Q: The target is bacterial 5-hydroxyisourate hydrolase: MSTSPITTHVLDTSRGRPAEGVPVVLERLEDSGEAVVLGRGETDADGRLRDLLPPEPRPKPGTYRITFDTGAYFAAHGTTGFYPSVAITFHLRAPEEHHHVPLLLNPYGFSTYRGS

The starting nanobody, numbered sequentially along its chain, is: EVQVVESGGGLVQPGGSLRLSCAASGFTVGISSLDVGWYRQAPGNQHERVAIIYIGTSTRYPDSVKGRFTISRDNAKNTGYLQMNSLKSEDTAVYYCATTRWRRAFSPTDYWGQGTQVTVSS

Predicted starting complex, target first:
């Protein structure tokens, strides 16, 4: 099955495991200053969100923000964390390319990068 | 103004099927711009989410219904659906449709229907 043109993967580095059930929101930031919600979801048992957007149409070039409800994730595990949420703003310049934006997460730190 | 109305519940034998409908009206956006979730509550229990289709296309199901229940929506009719197959007695509950409007990542507004009874019994 075709996957979303924008995907993510969340790894809980404090547990060395995928982070299941992390709510995710994808927005496009318009030039007007308005943020438009394009897709929502939650990570699966492998910590992945593969169906965030339909495969077509391809996303427009622009500025996007992917937000993780890390507070909900930590609360579900009885863990106190520093991040109620993590928001990552990125450029989408080549609509034909896949954009993978993963999150490496622990209670007091995170990392992100453009993956594949 | 905004209304969410369920229909399609009823009495069915084990192994049977039902399709629930969730008609949405009064929104300034179409149903494709809403999260649509189906929840159920049996007497003495808390609400359990049995399906959700998010803005976009993403869907989630708990293990208890995965493979038997399918959520969908028809944007032209502003209607969400829950197809329930291979029904079991433990699926007996009141089923609620809830829609969520997101104006921003952190500004949800939930709209709940009245519920529709599903009874699975011999």
């Amino acid at each position: 099955m075709s996957t979303s043109p924008i995907t993510t993967h969340v790894l809980d580095t404090s547990r060395g495991r995928p982070a299941e059930g992390v709510p995710v929101v994808l927005e496009r930031l318009e030039d007007s200053g308005e943020a438009v919600v394009l897709g929502r979801g939650e990570t699966d048992a492998d910590g992945r969100l593969r169906d965030l957007l339909p495969p077509e149409p391809r996303p427009k070039p622009g500025t996007y923000r992917i937000t993780f409800d890390t507070g909900a994730y930590f609360a579900a595990h009885g863990t106190t964390g520093f991040y109620p949420s993590v928001a990552i703003t990125f450029h989408l310049r080549a609509p034909e390319e896949h954009h993978h934006v993963p999150l490496l997460l622990n209670p007091y730190g995170f990392s992100t990068y453009r993956g594949s | 103004e905004v209304q969410v109305v369920e229909s399609g519940g009823g009495l069915v034998q084990p192994g049977g099927s039902l399709r629930l409908s969730c008609a949405a009206s009064g929104f300034t956006v179409g149903i494709s711009s809403l999260d649509v979730g189906w929840y159920r509550q049996a007497p003495g229990n808390q609400h359990e989410r049995v399906a959700i289709i998010y803005i976009g296309t993403s869907t989630r199901y708990p293990d208890s219904v995965k493979g038997r229940f399918t959520i969908s929506r028809d944007n032209a009719k502003n209607t969400g659906y829950l197809q329930m197959n291979s029904l079991k007695s433990e699926d007996t509950a009141v089923y609620y449709c809830a829609t969520t409007r997101w104006r921003r990542a952190f500004s949800p507004t939930d709209y709940w229907g009245q519920g529709t009874q599903v009874t699975v019994s011999s």

A: All structures and binding effects described here, however plausible, are computed rather than measured.

Q: What does changing the binder's serine 58 to arginine, in CDR2, do?

A: It is predicted to impair binding severely. Ser58 rests against the target's Asp51, hydrogen bonding through both backbone and side chain. With arginine, no reliable pose emerges, perhaps because the long side chain does not fit.

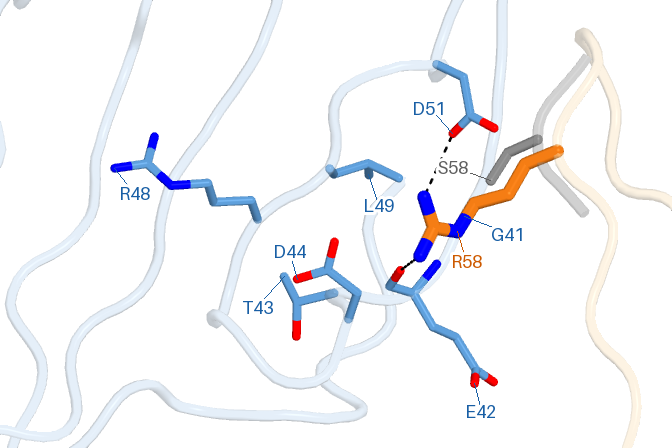
Serine 58 to arginine, with the old side chain gray, the new one orange, and target residues, including Glu42 and Asp51, blue. Each close-up shows one of several predicted models, with close polar atoms joined by dashes; the description keeps to bonds found in a majority of the models.

Q: And tyrosine 54 to serine, in the same loop?

A: This too is predicted to impair binding greatly. Tyr54 lies across the target's strand at Arg40, Gly41 and Glu42, and hydrogen bonds to Glu42. The variant has no convincing placement, probably because serine cannot cover that surface.

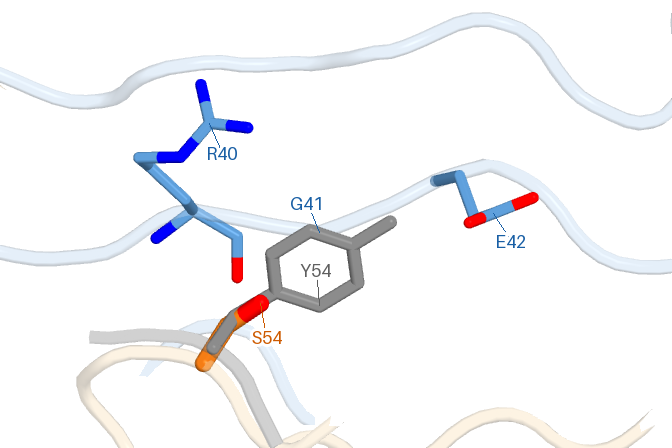
Tyrosine 54 to serine, overlaid on the starting pose beside target Arg40, Gly41 and Glu42.

Q: What about threonine 59 to lysine?

A: Predicted binding is essentially unchanged, so the starting design remains the template. Either residue only grazes the target's Asp51, and the added positive charge forms no salt bridge.

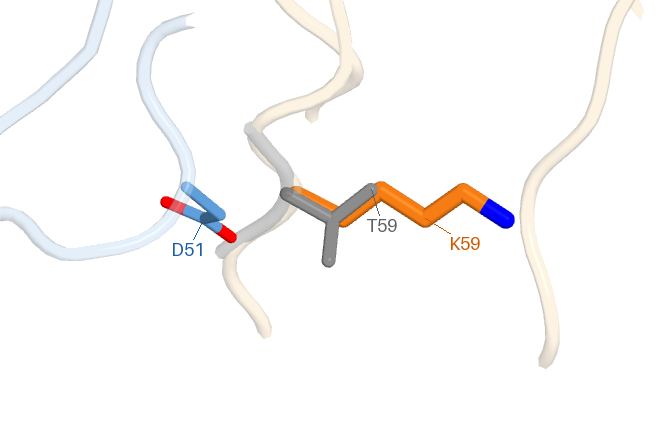
Threonine 59 to lysine, beside target Asp51.

Q: How does tyrosine 54 to phenylalanine fare?

A: It is predicted to improve binding, and this variant becomes the template. The ring still covers the target's Arg40, Gly41 and Glu42, but the hydrogen bond to Glu42 is gone. That bond may not repay the cost of stripping water from the hydroxyl.

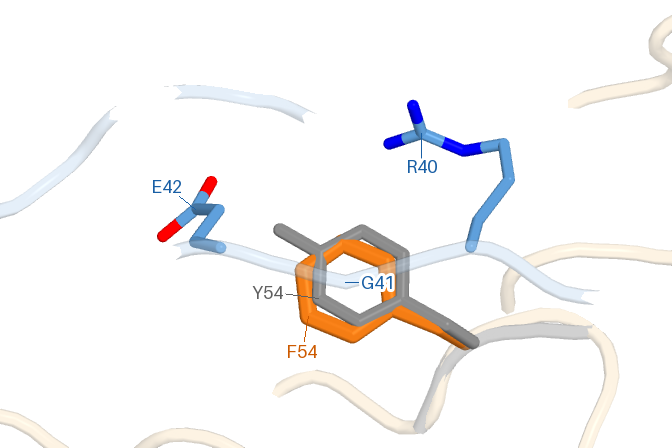
Tyrosine 54 to phenylalanine, beside target Arg40, Gly41 and Glu42.

Q: And serine 58 to leucine?

A: The change is predicted to impair binding. The nanobody adopts a different pose, with Leu58 against the target's Val25 and Thr67 instead of Asp51. As with arginine, the original site seems to lack room.

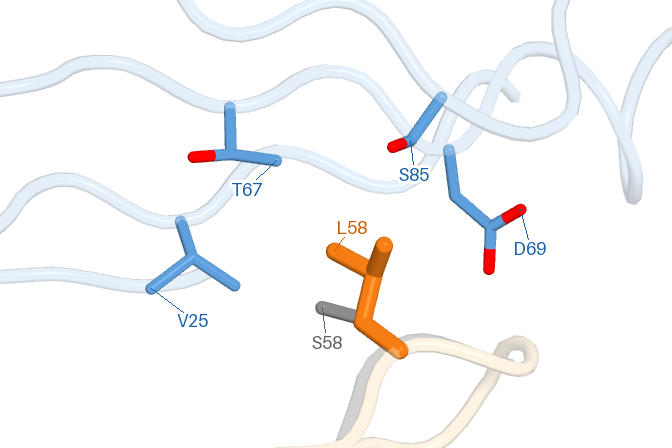
Serine 58 to leucine, with the old binder overlaid on the new pose near target Val25 and Thr67.

Q: What about glycine 56 to aspartate, with arginine 104 to phenylalanine in CDR3?

A: Together they are predicted to impair binding sharply, leaving no dependable pose. Gly56 skims the target's Leu38, Gly39 and Leu52, while Arg104 brushes its Glu27 and Val37. Aspartate might crowd a charge against nonpolar groups, but either change could be responsible.

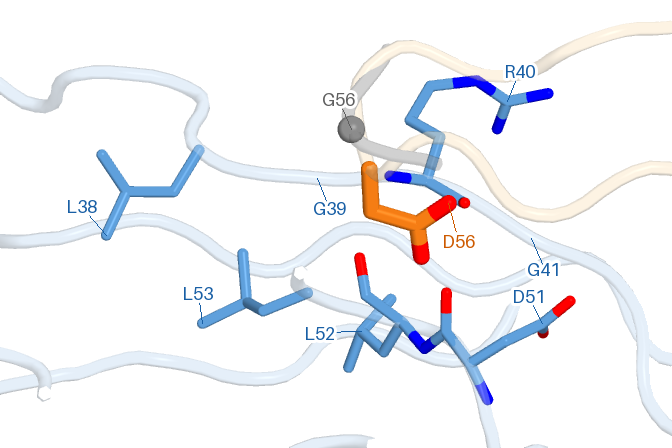
Glycine 56 to aspartate, overlaid on the template's pose near target Leu38, Gly39 and Leu52.

Q: What happens with phenylalanine 54 to methionine?

A: Methionine is predicted to impair binding heavily. The ring that covers the target's Arg40 to Glu42 is lost, and the complex becomes uncertain. A flexible hydrophobic chain apparently cannot replace a flat, rigid face.

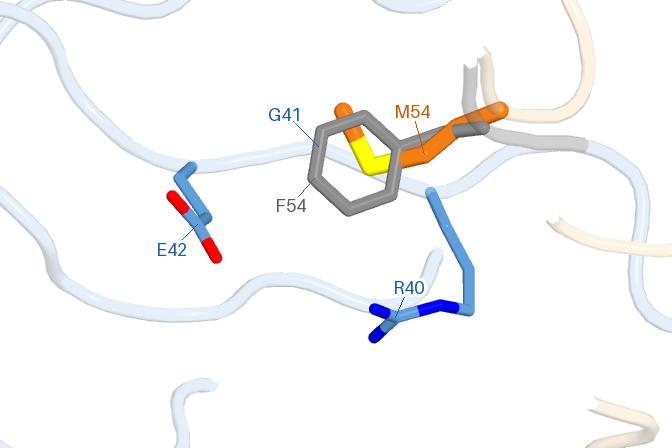
Phenylalanine 54 to methionine, overlaid on the template's pose beside target Arg40, Gly41 and Glu42.

Q: And phenylalanine 106 to histidine, in CDR3?

A: This is predicted to improve binding, so His106 joins the template. Phe106 sits against the target's Thr67 and Ser85, whereas histidine hardly reaches them. A smaller, polar ring may suit these hydroxyl-bearing neighbours, though the contacts alone do not explain the gain.

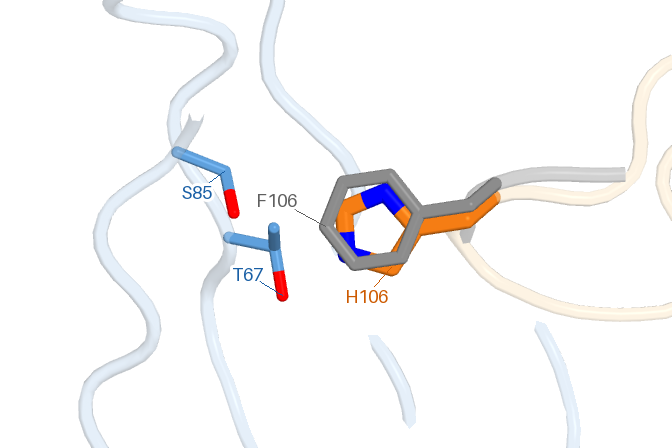
Phenylalanine 106 to histidine, beside target Thr67 and Ser85.

Q: What does phenylalanine 54 to glutamate do?

A: It is predicted to impair binding severely, and no credible pose remains. Although the target's Arg40 offers a positive charge, glutamate gives up the ring's packing and may be repelled by the target's Glu42.

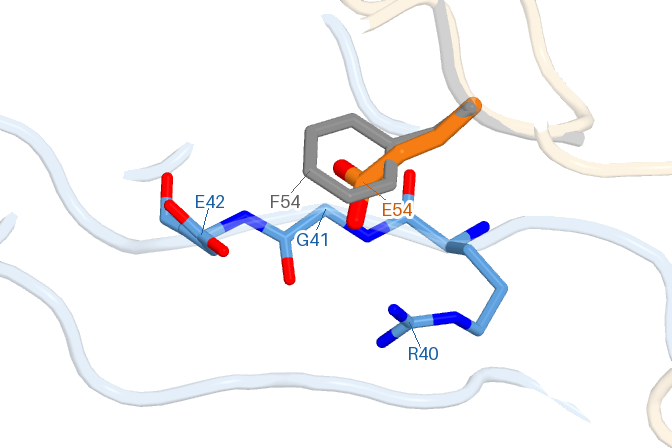
Phenylalanine 54 to glutamate, overlaid on the template's pose beside target Arg40, Gly41 and Glu42.

Q: How about serine 58 to alanine?

A: Binding is predicted to stay about level, and the template keeps serine. Alanine retains the packing and backbone hydrogen bond with the target's Asp51 but loses the side-chain bond, suggesting that the hydroxyl is dispensable. Nearby, the binder's Arg60 trades its salt bridge with the target's Glu42 for a hydrogen bond to that residue's backbone.

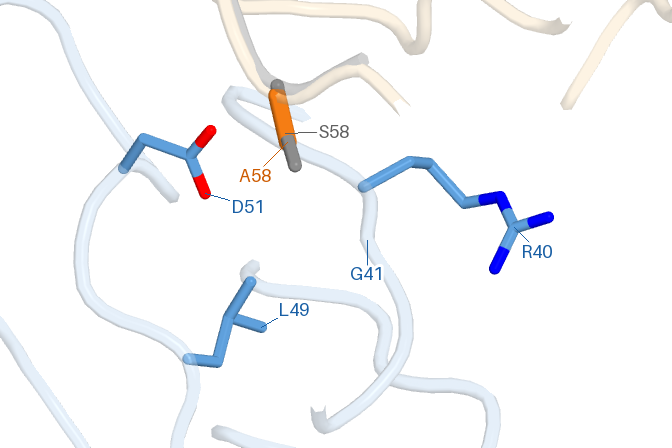
Serine 58 to alanine, near target Leu49 and Asp51.

Q: And aspartate 35 to proline in CDR1, with serine 58 to glycine?

A: The pair is predicted to impair binding greatly, with no trustworthy pose. Proline removes Asp35's salt bridge to the target's Arg40, while glycine may loosen the backbone that pairs with its Asp51. Their effects cannot be separated here.

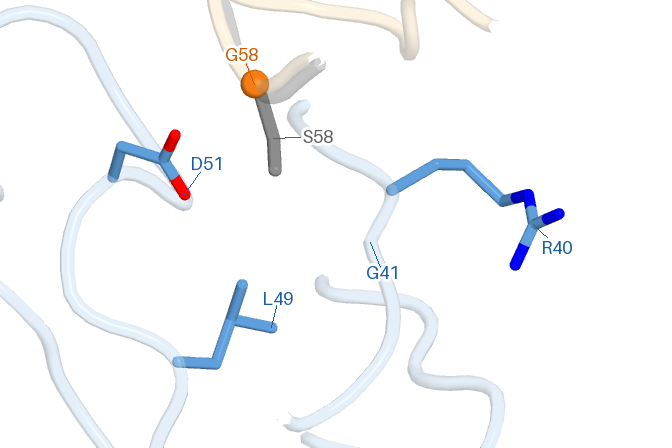
Serine 58 to glycine, overlaid on the template's pose near target Arg40 and Asp51.

Q: What about phenylalanine 54 to histidine, with glycine 56 to arginine?

A: These changes are predicted to impair binding drastically, leaving the nanobody's placement unresolved. Histidine may cover the target's Arg40 to Glu42 less well, and arginine may not fit where glycine approaches its Leu52. Neither is tested alone.

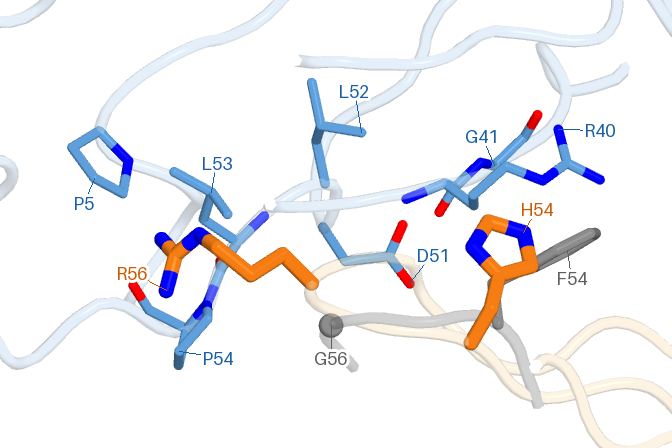
Glycine 56 to arginine and phenylalanine 54 to histidine, overlaid on the template's pose near target Arg40, Asp51 and Leu52.

Q: And phenylalanine 54 to tyrosine, with arginine 103 to tyrosine in CDR3?

A: The combination is predicted to impair binding. Tyr54 regains its hydrogen bond to the target's Glu42, while position 103 keeps a faint contact with the target's Ala35 and loses one with Val37. This fits the earlier preference for phenylalanine, although Tyr103 may contribute.

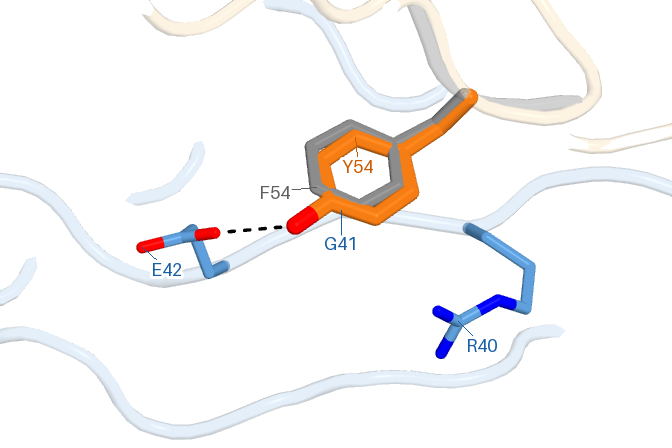
Phenylalanine 54 to tyrosine, beside target Arg40, Gly41 and Glu42.

Q: What about serine 58 to alanine, with threonine 59 to glutamine?

A: Together they are predicted to improve binding, and both enter the template. Ala58 keeps the backbone hydrogen bond to the target's Asp51, which Gln59, like threonine, only brushes. The binder's Arg60 gives up salt bridges to the target's Glu20 and Glu42 and a hydrogen bond to Thr43's backbone, gaining a salt bridge to Asp51 and a hydrogen bond to Glu42's backbone. Since alanine alone is neutral, glutamine or the pairing seems to matter, possibly through this rearrangement.

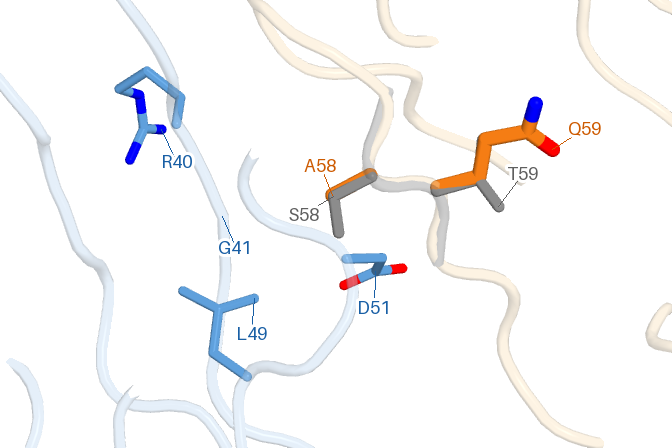
Serine 58 to alanine and threonine 59 to glutamine, near target Leu49 and Asp51.

Q: How does phenylalanine 54 to proline fare with arginine 104 to tyrosine?

A: This pairing is predicted to impair binding severely, and no clear pose emerges. Proline removes the ring from the target's Arg40 to Glu42 and may distort CDR2. Arg104 has only glancing contacts, but its replacement could also matter.

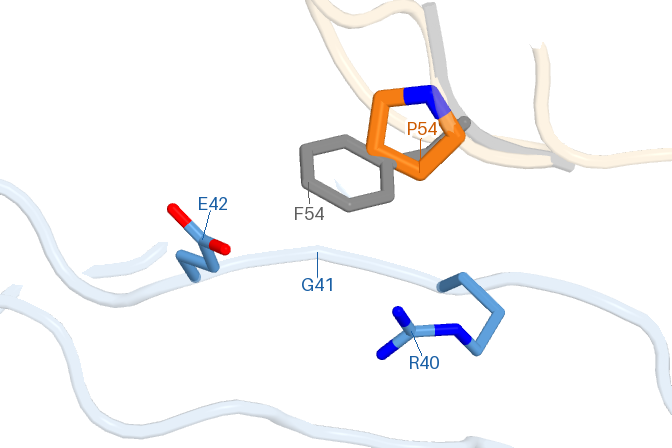
Phenylalanine 54 to proline, overlaid on the template's pose beside target Arg40, Gly41 and Glu42.

Q: And alanine 105 to glycine, in CDR3?

A: Removing that methyl group is predicted to impair binding. Ala105 nestles against the target's Val25 and Thr67, and its backbone hydrogen bonds to Glu27. Glycine holds no lasting contact, plausibly through lost packing and added flexibility. A new hydrogen bond from the binder's Gln59 backbone to the target's Asp51 apparently does not compensate.

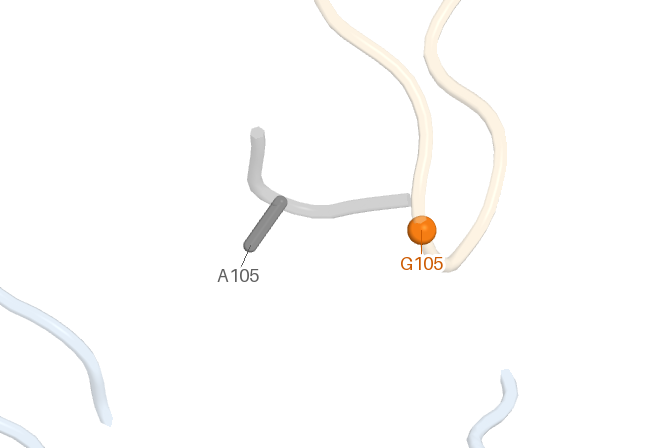
Alanine 105 to glycine, with the old binder overlaid on the new pose and no target residue close enough to draw.

Q: What about isoleucine 55 to valine, with threonine 57 to isoleucine?

A: The two are predicted to impair binding greatly, leaving no reliable pose. Ile55 contacts the target's Val37, Gly39 and Arg40, pairing backbones with Arg40, while Thr57 lies against the target's Asp51, Leu53 and Pro54. Valine may underfill the first site, or isoleucine may crowd the second.

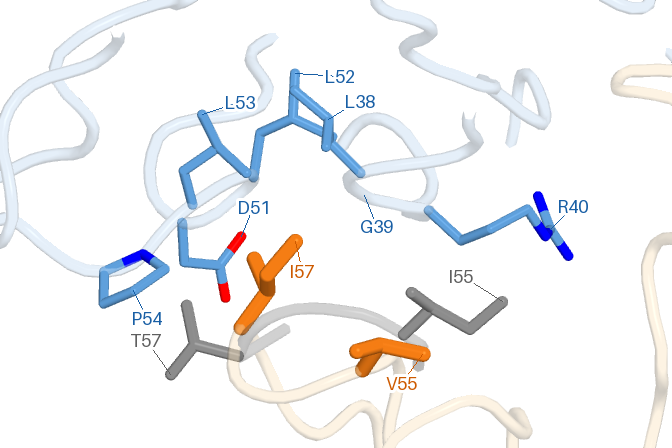
Isoleucine 55 to valine and threonine 57 to isoleucine, overlaid on the template's pose near target Gly39, Arg40, Asp51 and Pro54.

Q: Which variant is best overall?

A: The template carrying Phe54, Ala58, Gln59 and His106, which together are predicted to improve binding greatly over the start, with a confidently modelled interface: EVQVVESGGGLVQPGGSLRLSCAASGFTVGISSLDVGWYRQAPGNQHERVAIIFIGTAQRYPDSVKGRFTISRDNAKNTGYLQMNSLKSEDTAVYYCATTRWRRAHSPTDYWGQGTQVTVSS

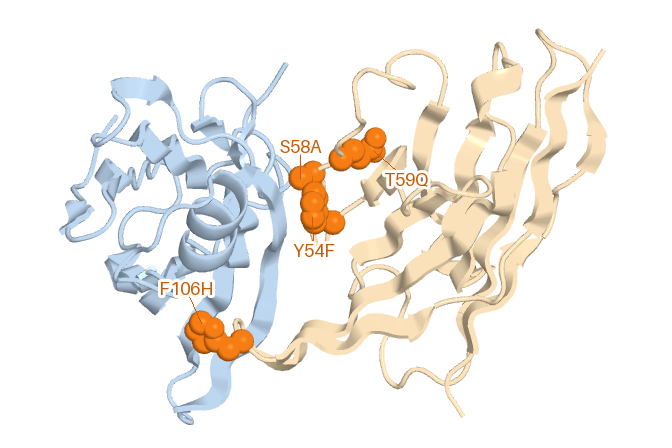
The final complex, with the target pale blue, the binder pale orange and the side chains that differ from the start as orange spheres.

Q: What does this target want from a binder?

A: The predictions favor a CDR2 fitted closely to the target's Val37 to Glu42 strand and its Asp51 loop. On the binder, that means phenylalanine at 54, a small residue at 58, preferably alanine paired with Gln59, and backbone hydrogen bonds from 55 and 58. Ile55, Gly56 and Thr57 seem worth keeping, though that evidence comes from paired changes.

Around this core, the binder's Asp35, Arg49 and Arg60 form modelled salt bridges with the target's Arg40, Glu42 and Asp51, respectively. In CDR3, Trp102 and Ala105 pack around the target's Val25, and histidine is favored over phenylalanine at 106. The predictions argue against nonaromatic residues at 54, bulky ones at 58 and glycine at 105.